# Editing a minibinder against a TlpA family disulfide reductase

The target was a betaproteobacterial protein of the TlpA disulfide reductase family, a group of thioredoxin-like proteins. Its site combined short strands, adjoining loops and one face of a helix.

Target sequence: MTAQNPSSPSPVASSSSGATGGAPSAARRGLLIGGGAAAVAVAAGGWTLLGAGRTQVPDVALRTLAGESLKLSDLRGKVVLVNFWATSCTTCVHEMPALAEAHKRLAGQGYETVAVAMSYDRPDYVANFAQERALPFKVAIDLDGAIAKAFDGIRATPTSFLLDKRGAIVQRYVGEPDWAQFEKTVAAELAAA

Starting minibinder, 85 residues: MSVEEIIKELKKYLSPNQIAYFLQSLLKDPDSPSAGKIFRRFLVKQAGKKYMPEVKKYLRKLRKLARKLSKEEIKKYIKELMKEQ

Co-folded model of the target and the binder:
Amino acid sequence: MTAQNPSSPSPVASSSSGATGGAPSAARRGLLIGGGAAAVAVAAGGWTLLGAGRTQVPDVALRTLAGESLKLSDLRGKVVLVNFWATSCTTCVHEMPALAEAHKRLAGQGYETVAVAMSYDRPDYVANFAQERALPFKVAIDLDGAIAKAFDGIRATPTSFLLDKRGAIVQRYVGEPDWAQFEKTVAAELAAA
Amino acid sequence: MSVEEIIKELKKYLSPNQIAYFLQSLLKDPDSPSAGKIFRRFLVKQAGKKYMPEVKKYLRKLRKLARKLSKEEIKKYIKELMKEQ
Repeated sequence: MTAQNPSSPSPVASSSSGATGGAPSAARRGLLIGGGAAAVAVAAGGWTLLGAGRTQVPDVALRTLAGESLKLSDLRGKVVLVNFWATSCTTCVHEMPALAEAHKRLAGQGYETVAVAMSYDRPDYVANFAQERALPFKVAIDLDGAIAKAFDGIRATPTSFLLDKRGAIVQRYVGEPDWAQFEKTVAAELAAA
Repeated sequence: MSVEEIIKELKKYLSPNQIAYFLQSLLKDPDSPSAGKIFRRFLVKQAGKKYMPEVKKYLRKLRKLARKLSKEEIKKYIKELMKEQ
């Protein structure tokens, strides 16, 4: 039973659920969540409740520089960072070594990075950058802007979205993230059921 | 050879999105020295060196024909390639 992640404003009657009730007597000390209906809901829908408040991203096509053709739904079961960048973006270029190192530490644990070059960038510049810097993750180019649109538009780069195993947004990062905190967040999502 | 025929030959070696990326690079700079070179490198890694002359030949032909096309015609080919899996 994993009642750890009800972060929705609705209280989760999951037992336990965790810790949402009053202070019952010792004989009734199972965590203060009292309803039988609540207990049933937890057993049946734990993982649903864990993701209940998160925005699901539309299932958009991701086509990589290496010629791989996939959709976001093909990445279900993994924790995914979708990073929007451009070769003309100084902050994006500056963060790439740290992003690459975080990816190397997390890859193989069920984590994936997809770096999405903005539609206004040149594909030959993107491809050259990825090869010269030996980027260790998937690189896609958003030629028609459909990827950015699926993430409700991108107003500045870098902007990244961490997706949980269901493909729902856990966290949005505008600018370079705090990498230590990012890796802790990824570890928590990897541990979730 | 028509544009369509050249694209058909390139698809033996490159995915549709890689061909679309090449065409988009030509929209931005018809004379880009790196566009063809970059995507040939992916082929060498994936399938080996023996197809390099064929891919180089057809990318040169495609660039030559693309110079005779309007931007809207090139965008149409890119759009069609992006629909393919």

On the target, the site took in the stretch from Arg63 to Ser69, the loop and helix from Tyr120 to Glu132, and the segment from Ala140 to Asp144. The binder met it mainly with its second and third helices.

All structures and changes in binding described here were computed, and none was measured at the bench. Each trial edited the best design so far, called the baseline, and was compared with it.

## Trial 1: Position 21

The edit put tryptophan in place of Tyr21, on binder helix 2. The tyrosine lay against target Leu65, Pro123, Ile141 and Leu143 and hydrogen-bonded to the backbone of Arg63 and Ile141. Predicted binding was greatly reduced. Tryptophan kept the nonpolar contacts but lost those hydrogen bonds, and binder Asn17 and Met82 lost theirs too. The larger ring apparently could not stand in for the tyrosine's hydroxyl.

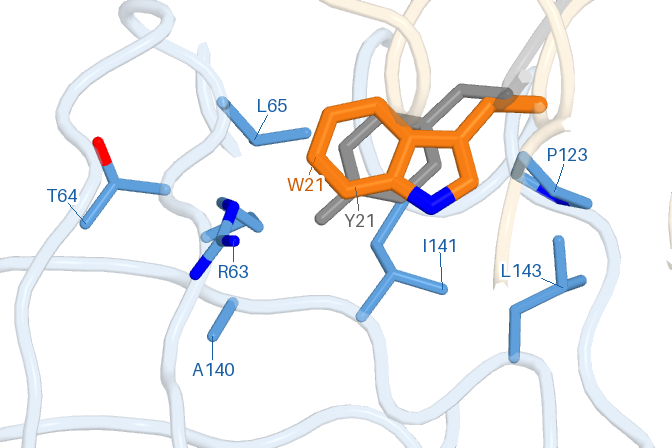
Tryptophan (orange) in place of binder Tyr21 (gray), with target residues including Arg63, Leu65, Pro123 and Ile141 in blue. The close-ups each come from a single predicted structure, whose polar contacts are dashed; only those that persist from model to model count as bonds in the text.

## Trial 2: Positions 21, 28 and 41

The binder received isoleucine in place of Tyr21, valine in place of Lys28 and threonine in place of Arg41. The lysine had touched target Arg122, and the arginine target Gln131. The variant showed a loss in predicted affinity. Isoleucine reached only target Leu143, valine still met Arg122, and threonine made no lasting contact. Losing the tyrosine was a plausible cause, though the edits were not separated.

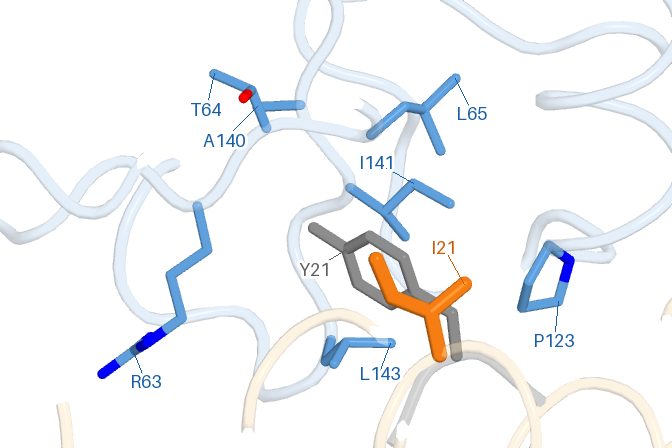
Isoleucine in place of binder Tyr21, with target Arg63, Leu65, Ile141 and Leu143.

## Trial 3: Position 28

Methionine went in place of Lys28, the binder helix 2 residue beside target Arg122. Binding was expected to be stronger than the baseline's, and the edit was carried forward. Methionine rested against target Asp121 as well as Arg122. It probably helped by removing a positive charge next to the arginine while keeping a long, flexible side chain along that loop.

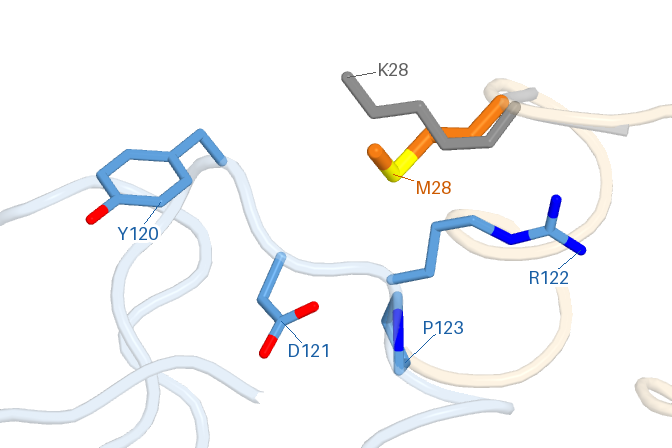
Methionine in place of binder Lys28, with target Asp121 and Arg122.

## Trial 4: Position 18

Aspartate went in place of Gln18, which reached from binder helix 2 to touch target Gly67 and hydrogen-bond to the Leu65 backbone. The prediction was far worse. Aspartate held no stable contact, and the bonds from binder Asn17 to target Thr64 and binder Tyr21 to target Ile141 disappeared. The backbone here likely needed a hydrogen-bond donor, which an amide supplies and a carboxylate does not.

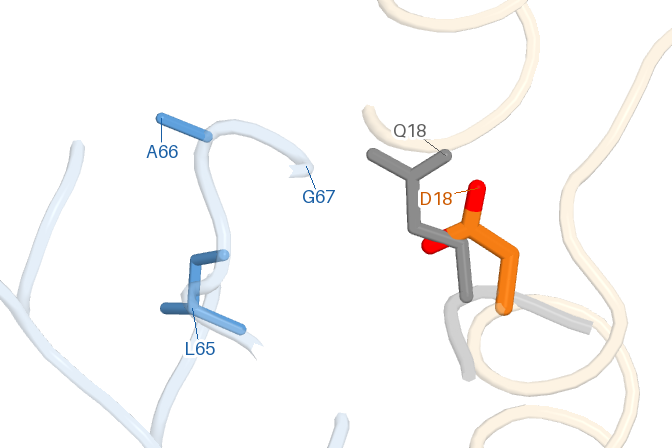
Aspartate in place of binder Gln18, with target Leu65, Ala66 and Gly67.

## Trial 5: Positions 35, 37 and 42

Binder helix 3 took arginine in place of Ala35, tyrosine in place of Lys37 and methionine in place of Phe42. The alanine had grazed target Asp124, the lysine had no regular partner, and the phenylalanine had leaned on target Leu65. Predicted affinity fell steeply. Arginine and tyrosine only brushed Asp124, while methionine still met Leu65. These contacts did not explain so large a loss.

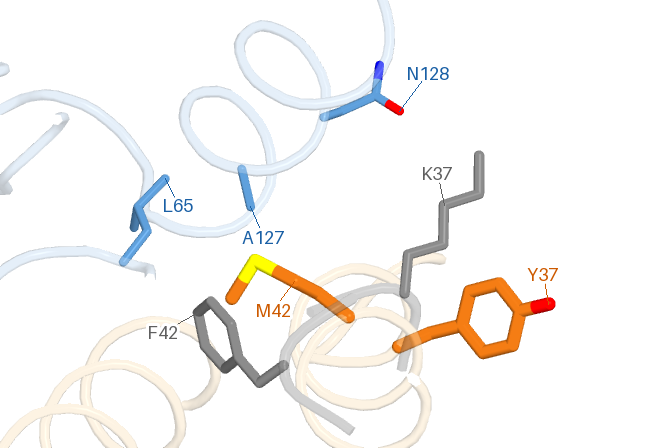
Methionine in place of binder Phe42 and tyrosine in place of Lys37, with target Leu65, Ala127 and Asn128.

## Trial 6: Positions 28, 35 and 41

The binder edits were phenylalanine in place of Met28, lysine in place of Ala35 and methionine in place of Arg41. On the target, the old residues had met the Asp121–Arg122 loop, the edge of Asp124, and Gln131, respectively. The variant was modelled as a much weaker binder. Phenylalanine traded target Asp121 for Pro123, and the other new side chains stayed clear of the target. Any of these changes might have contributed.

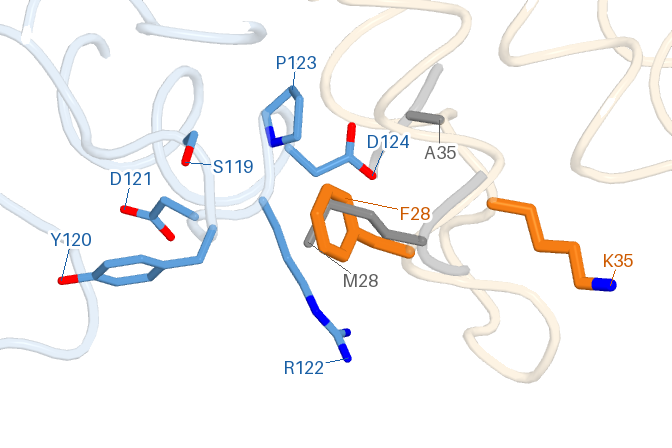
Phenylalanine in place of binder Met28 and lysine in place of Ala35, with target Asp121 through Asp124.

## Trial 7: Position 24

Arginine went in place of Gln24, which sat on binder helix 2 against target Pro123 and Leu143. Computed binding was sharply reduced. The binder shifted, the arginine found no settled partner, and binder Tyr21 lost its hydrogen bond to target Ile141. A longer, charged side chain seemed poorly suited to this nonpolar patch.

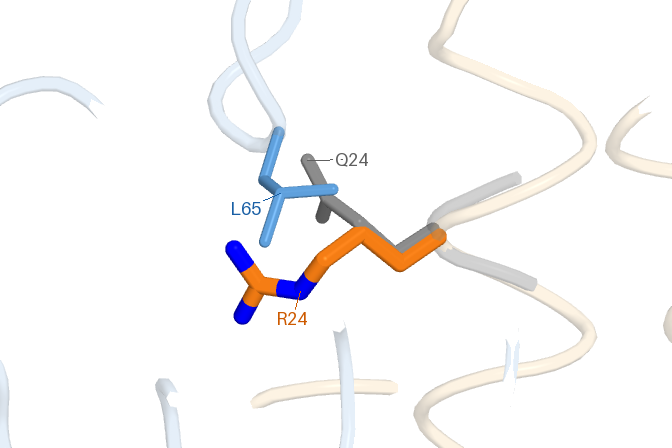
Arginine in place of binder Gln24, with the old binder superposed on the new pose and target Leu65 drawn.

## Trial 8: Positions 15, 21 and 32

The binder took glutamine in place of Ser15, isoleucine in place of Tyr21 and glutamine in place of Ser32. Both serines lay in loops, the first skimming target Gly67 and the second hydrogen-bonding to target Arg122 and Asp124. The variant lost predicted affinity. Binder Gln15 settled against Gly67, but Gln32 disengaged, and Ile21 kept only target Pro123 and Leu143. The missing hydrogen bonds at positions 21 and 32 may have outweighed the added packing.

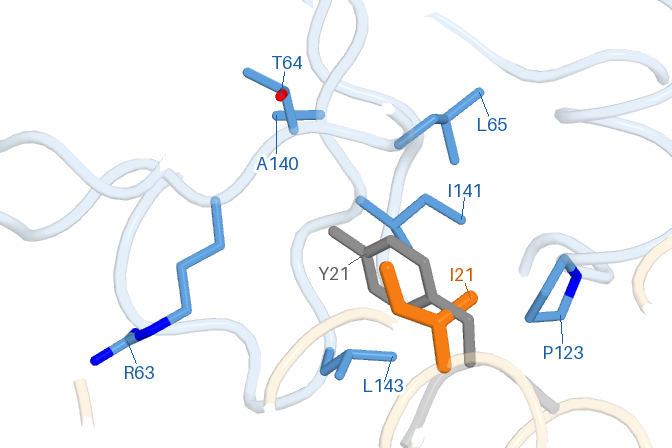
Isoleucine in place of binder Tyr21, with target Arg63, Pro123, Ile141 and Leu143.

## Trial 9: Positions 25, 41 and 42

The binder received aspartate in place of Ser25, tyrosine in place of Arg41 and aspartate in place of Phe42. The serine, on helix 2, had hydrogen-bonded to the backbone of target Asp124, while the others had touched target Gln131 and Leu65. Binding was expected to be far weaker than the baseline's. Binder Asp25 kept the bond but brought its negative charge close to Asp124. Tyrosine still met Gln131, whereas the other aspartate let go of Leu65. Repulsion and lost nonpolar contact were both plausible causes.

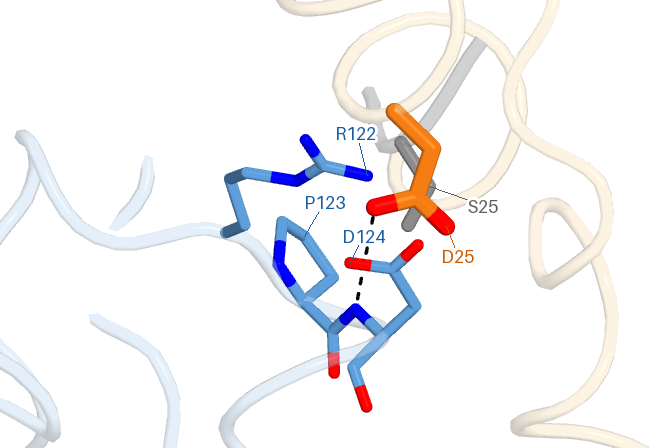
Aspartate in place of binder Ser25, with target Arg122, Pro123 and Asp124.

## Trial 10: Positions 20, 37 and 42

Arginine went in place of both binder Ala20 and Lys37, and tyrosine in place of Phe42. The alanine had just reached target Leu143, the lysine was unengaged, and the phenylalanine had touched target Leu65. The prediction came out far worse. The binder could not be placed reliably on the target, leaving no contacts to interpret.

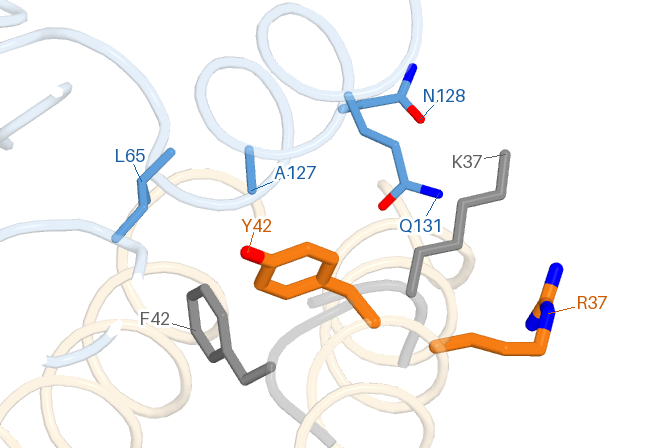
Tyrosine in place of binder Phe42 and arginine in place of Lys37, superposed on the baseline's pose, with target Leu65, Asn128 and Gln131.

## Trial 11: Position 17

Serine went in place of Asn17, early in binder helix 2, where the asparagine touched target Arg63 and hydrogen-bonded to the Thr64 backbone. Predicted affinity was about level, and the baseline stayed. Serine kept the Arg63 contact without the bond, while binder Gln46 gained a bond to the backbone of target Ala66. The Thr64 bond was presumably dispensable or compensated.

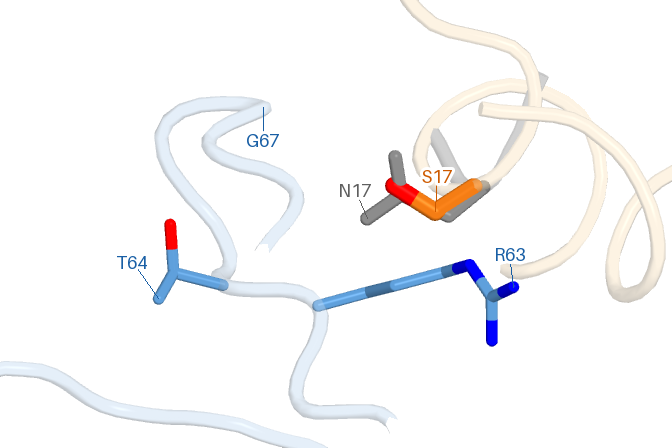
Serine in place of binder Asn17, with target Arg63, Thr64 and Gly67.

## Trial 12: Positions 17, 38 and 85

The binder took isoleucine in place of Asn17, valine in place of Ile38 and asparagine in place of Gln85. Ile38, on helix 3, had touched target Asp124, and the terminal glutamine had hydrogen-bonded to target Ser69. The variant was modelled as a stronger binder and became the baseline. The new isoleucine lay against target Arg63, valine met Asn128, and asparagine only grazed Ser69. Binder Met82 also reached target Asp144. Better packing may have been responsible, but no single edit could be credited.

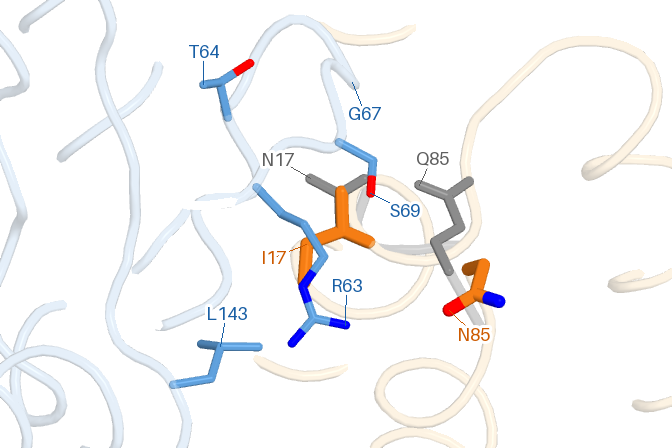
Isoleucine in place of binder Asn17 and asparagine in place of Gln85, with target Arg63, Thr64 and Ser69.

## Trial 13: Positions 15, 34 and 39

Alanine went in place of binder Ser15, and leucine in place of both Ser34 and Phe39 on helix 3. Ser15 had touched target Gly67, Ser34 had hydrogen-bonded to target Asp124, and Phe39 had covered target Pro123, Asp124 and Ala127. Predicted binding improved, and all three edits were kept. Alanine retained Gly67, and binder Leu34 spread across target Asp124, Tyr125 and Asn128, although binder Leu39 left the interface. Binder Arg41 and Gln46 gained hydrogen bonds to target Asn128 and Ala66, respectively. Broader coverage of the target helix was one likely contributor.

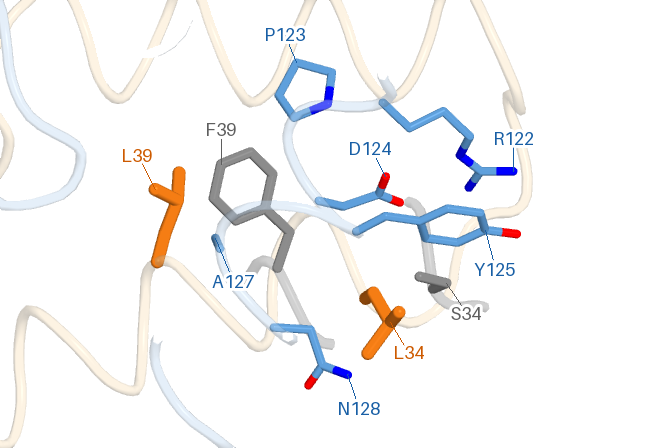
Leucine in place of binder Ser34 and Phe39, with target Asp124, Tyr125, Ala127 and Asn128.

## Trial 14: Positions 18, 24 and 41

The binder edits were glutamate in place of Gln18, methionine in place of Gln24 and leucine in place of Arg41. Gln18 had bonded to the backbone of target Leu65 and Ala66, and Gln24 had met target Pro123 and Leu143. Arg41 had hydrogen-bonded to target Asn128 and Gln131 and formed a salt bridge with Glu132. The variant showed a large loss in computed affinity. Glutamate left the backbone to pair with target Arg63, methionine preserved the old contacts, and leucine merely touched Gln131. The new salt bridge apparently could not repay the lost polar interactions.

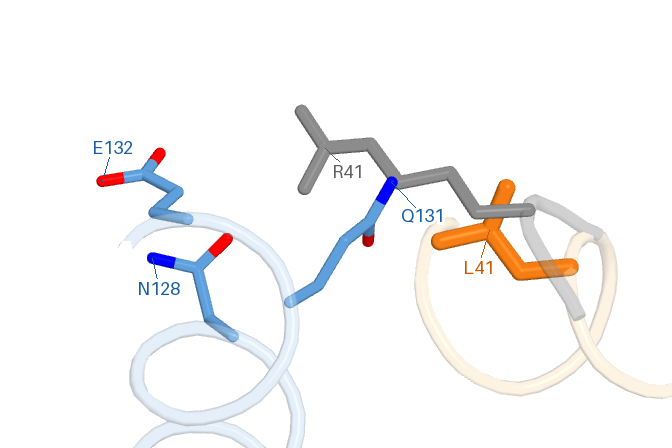
Leucine in place of binder Arg41, with target Asn128, Gln131 and Glu132.

## Trial 15: Positions 42, 44 and 82

The binder received methionine in place of Phe42, glutamate in place of Val44 and valine in place of Met82. Phe42 had touched target Leu65, Ala66 and Gln131, while Val44 lay outside the interface. Met82, on helix 5, had met target Leu143 and Asp144 and bonded through its own backbone to target Arg63. Binding was expected to be roughly on par with the baseline's, and the edits were not kept. The Gln131 and Asp144 contacts from these positions went, but the rest remained, suggesting that other nonpolar side chains could serve at 42 and 82.

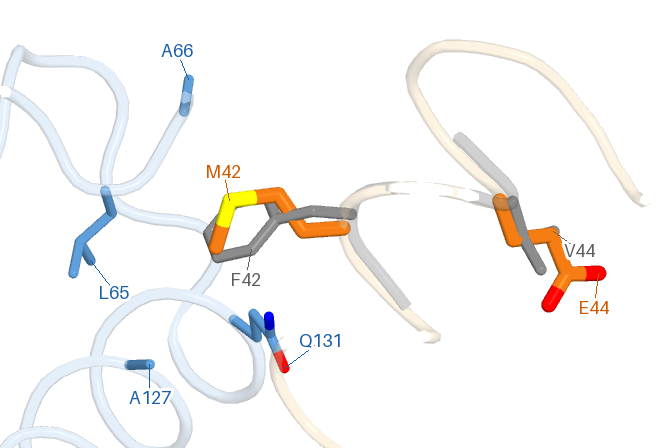
Methionine in place of binder Phe42 and glutamate in place of Val44, with target Leu65, Ala66 and Gln131.

## Trial 16: Position 21

Arginine went in place of binder Tyr21, which still bridged the backbones of target Arg63 and Ile141. The predicted result was far worse. No dependable binding arrangement emerged, so the reason was uncertain, but a flexible, charged side chain would probably fit badly among the tyrosine's nonpolar neighbours.

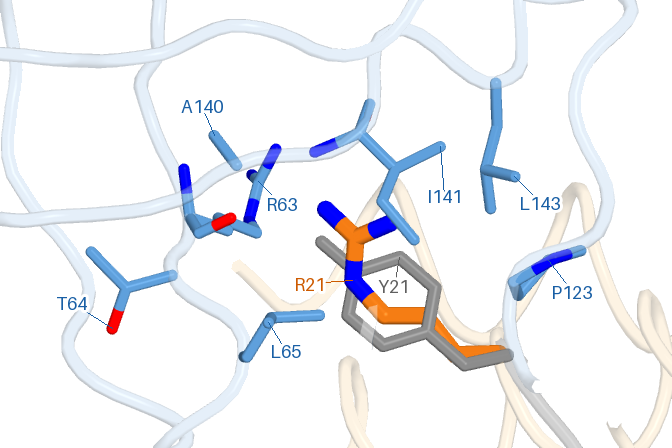
Arginine in place of binder Tyr21, superposed on the baseline's pose, with target Arg63, Leu65, Pro123 and Ile141.

## Trial 17: Position 25

Lysine went in place of binder Ser25, which sat against target Asp124 and bonded to its backbone. Predicted affinity dropped sharply. Lysine formed a salt bridge with Asp124 but lost the backbone bond and approached the positive charge of target Arg122. Binder Ser32 and Leu34 also lost hold of Asp124. Crowding and repulsion likely cost more than the salt bridge returned.

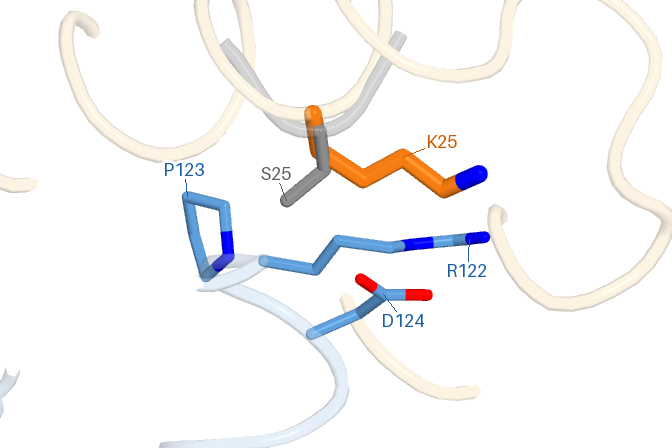
Lysine in place of binder Ser25, with target Arg122, Pro123 and Asp124.

## What the target wants from a binder

The best design came from trial 13 and was predicted to bind far better than the start. It carried Ala15, Ile17, Met28, Leu34, Val38, Leu39 and Asn85.

Final sequence: MSVEEIIKELKKYLAPIQIAYFLQSLLMDPDSPLAGKVLRRFLVKQAGKKYMPEVKKYLRKLRKLARKLSKEEIKKYIKELMKEN

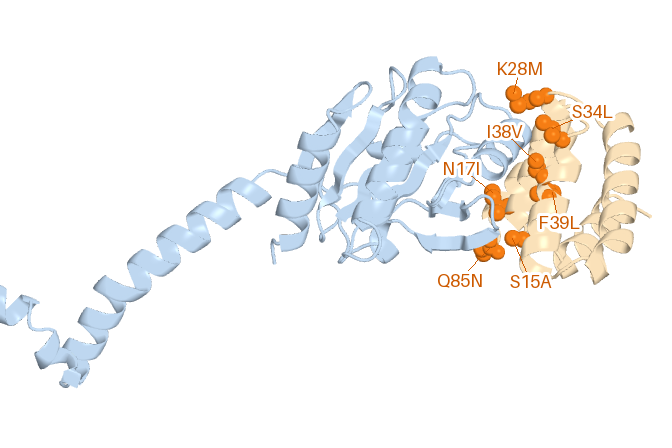
The final complex, with the target pale blue, the binder pale orange and side chains that differ from the start as orange spheres.

The predictions favored a binder whose second helix hydrogen-bonded to the target's backbone. That meant tyrosine at 21, with its ring among target Leu65, Pro123, Ile141 and Leu143, glutamine at 18, and a small, neutral serine at 25. They also favored keeping glutamine at 24 and placing methionine at 28 beside target Arg122, the only gain traced to a single edit.

On binder helix 3, the favored combination included leucine at 34, valine at 38, arginine at 41 and a nonpolar residue at 42, although this evidence came entirely from grouped edits. Positions 17 and 82 tolerated some variation.

The predictions argued against replacing binder Tyr21, or introducing an acid at 18, arginine at 24 or either charge at 25. Designs that gained a salt bridge while giving up hydrogen bonds to the target's backbone were predicted to bind much more weakly.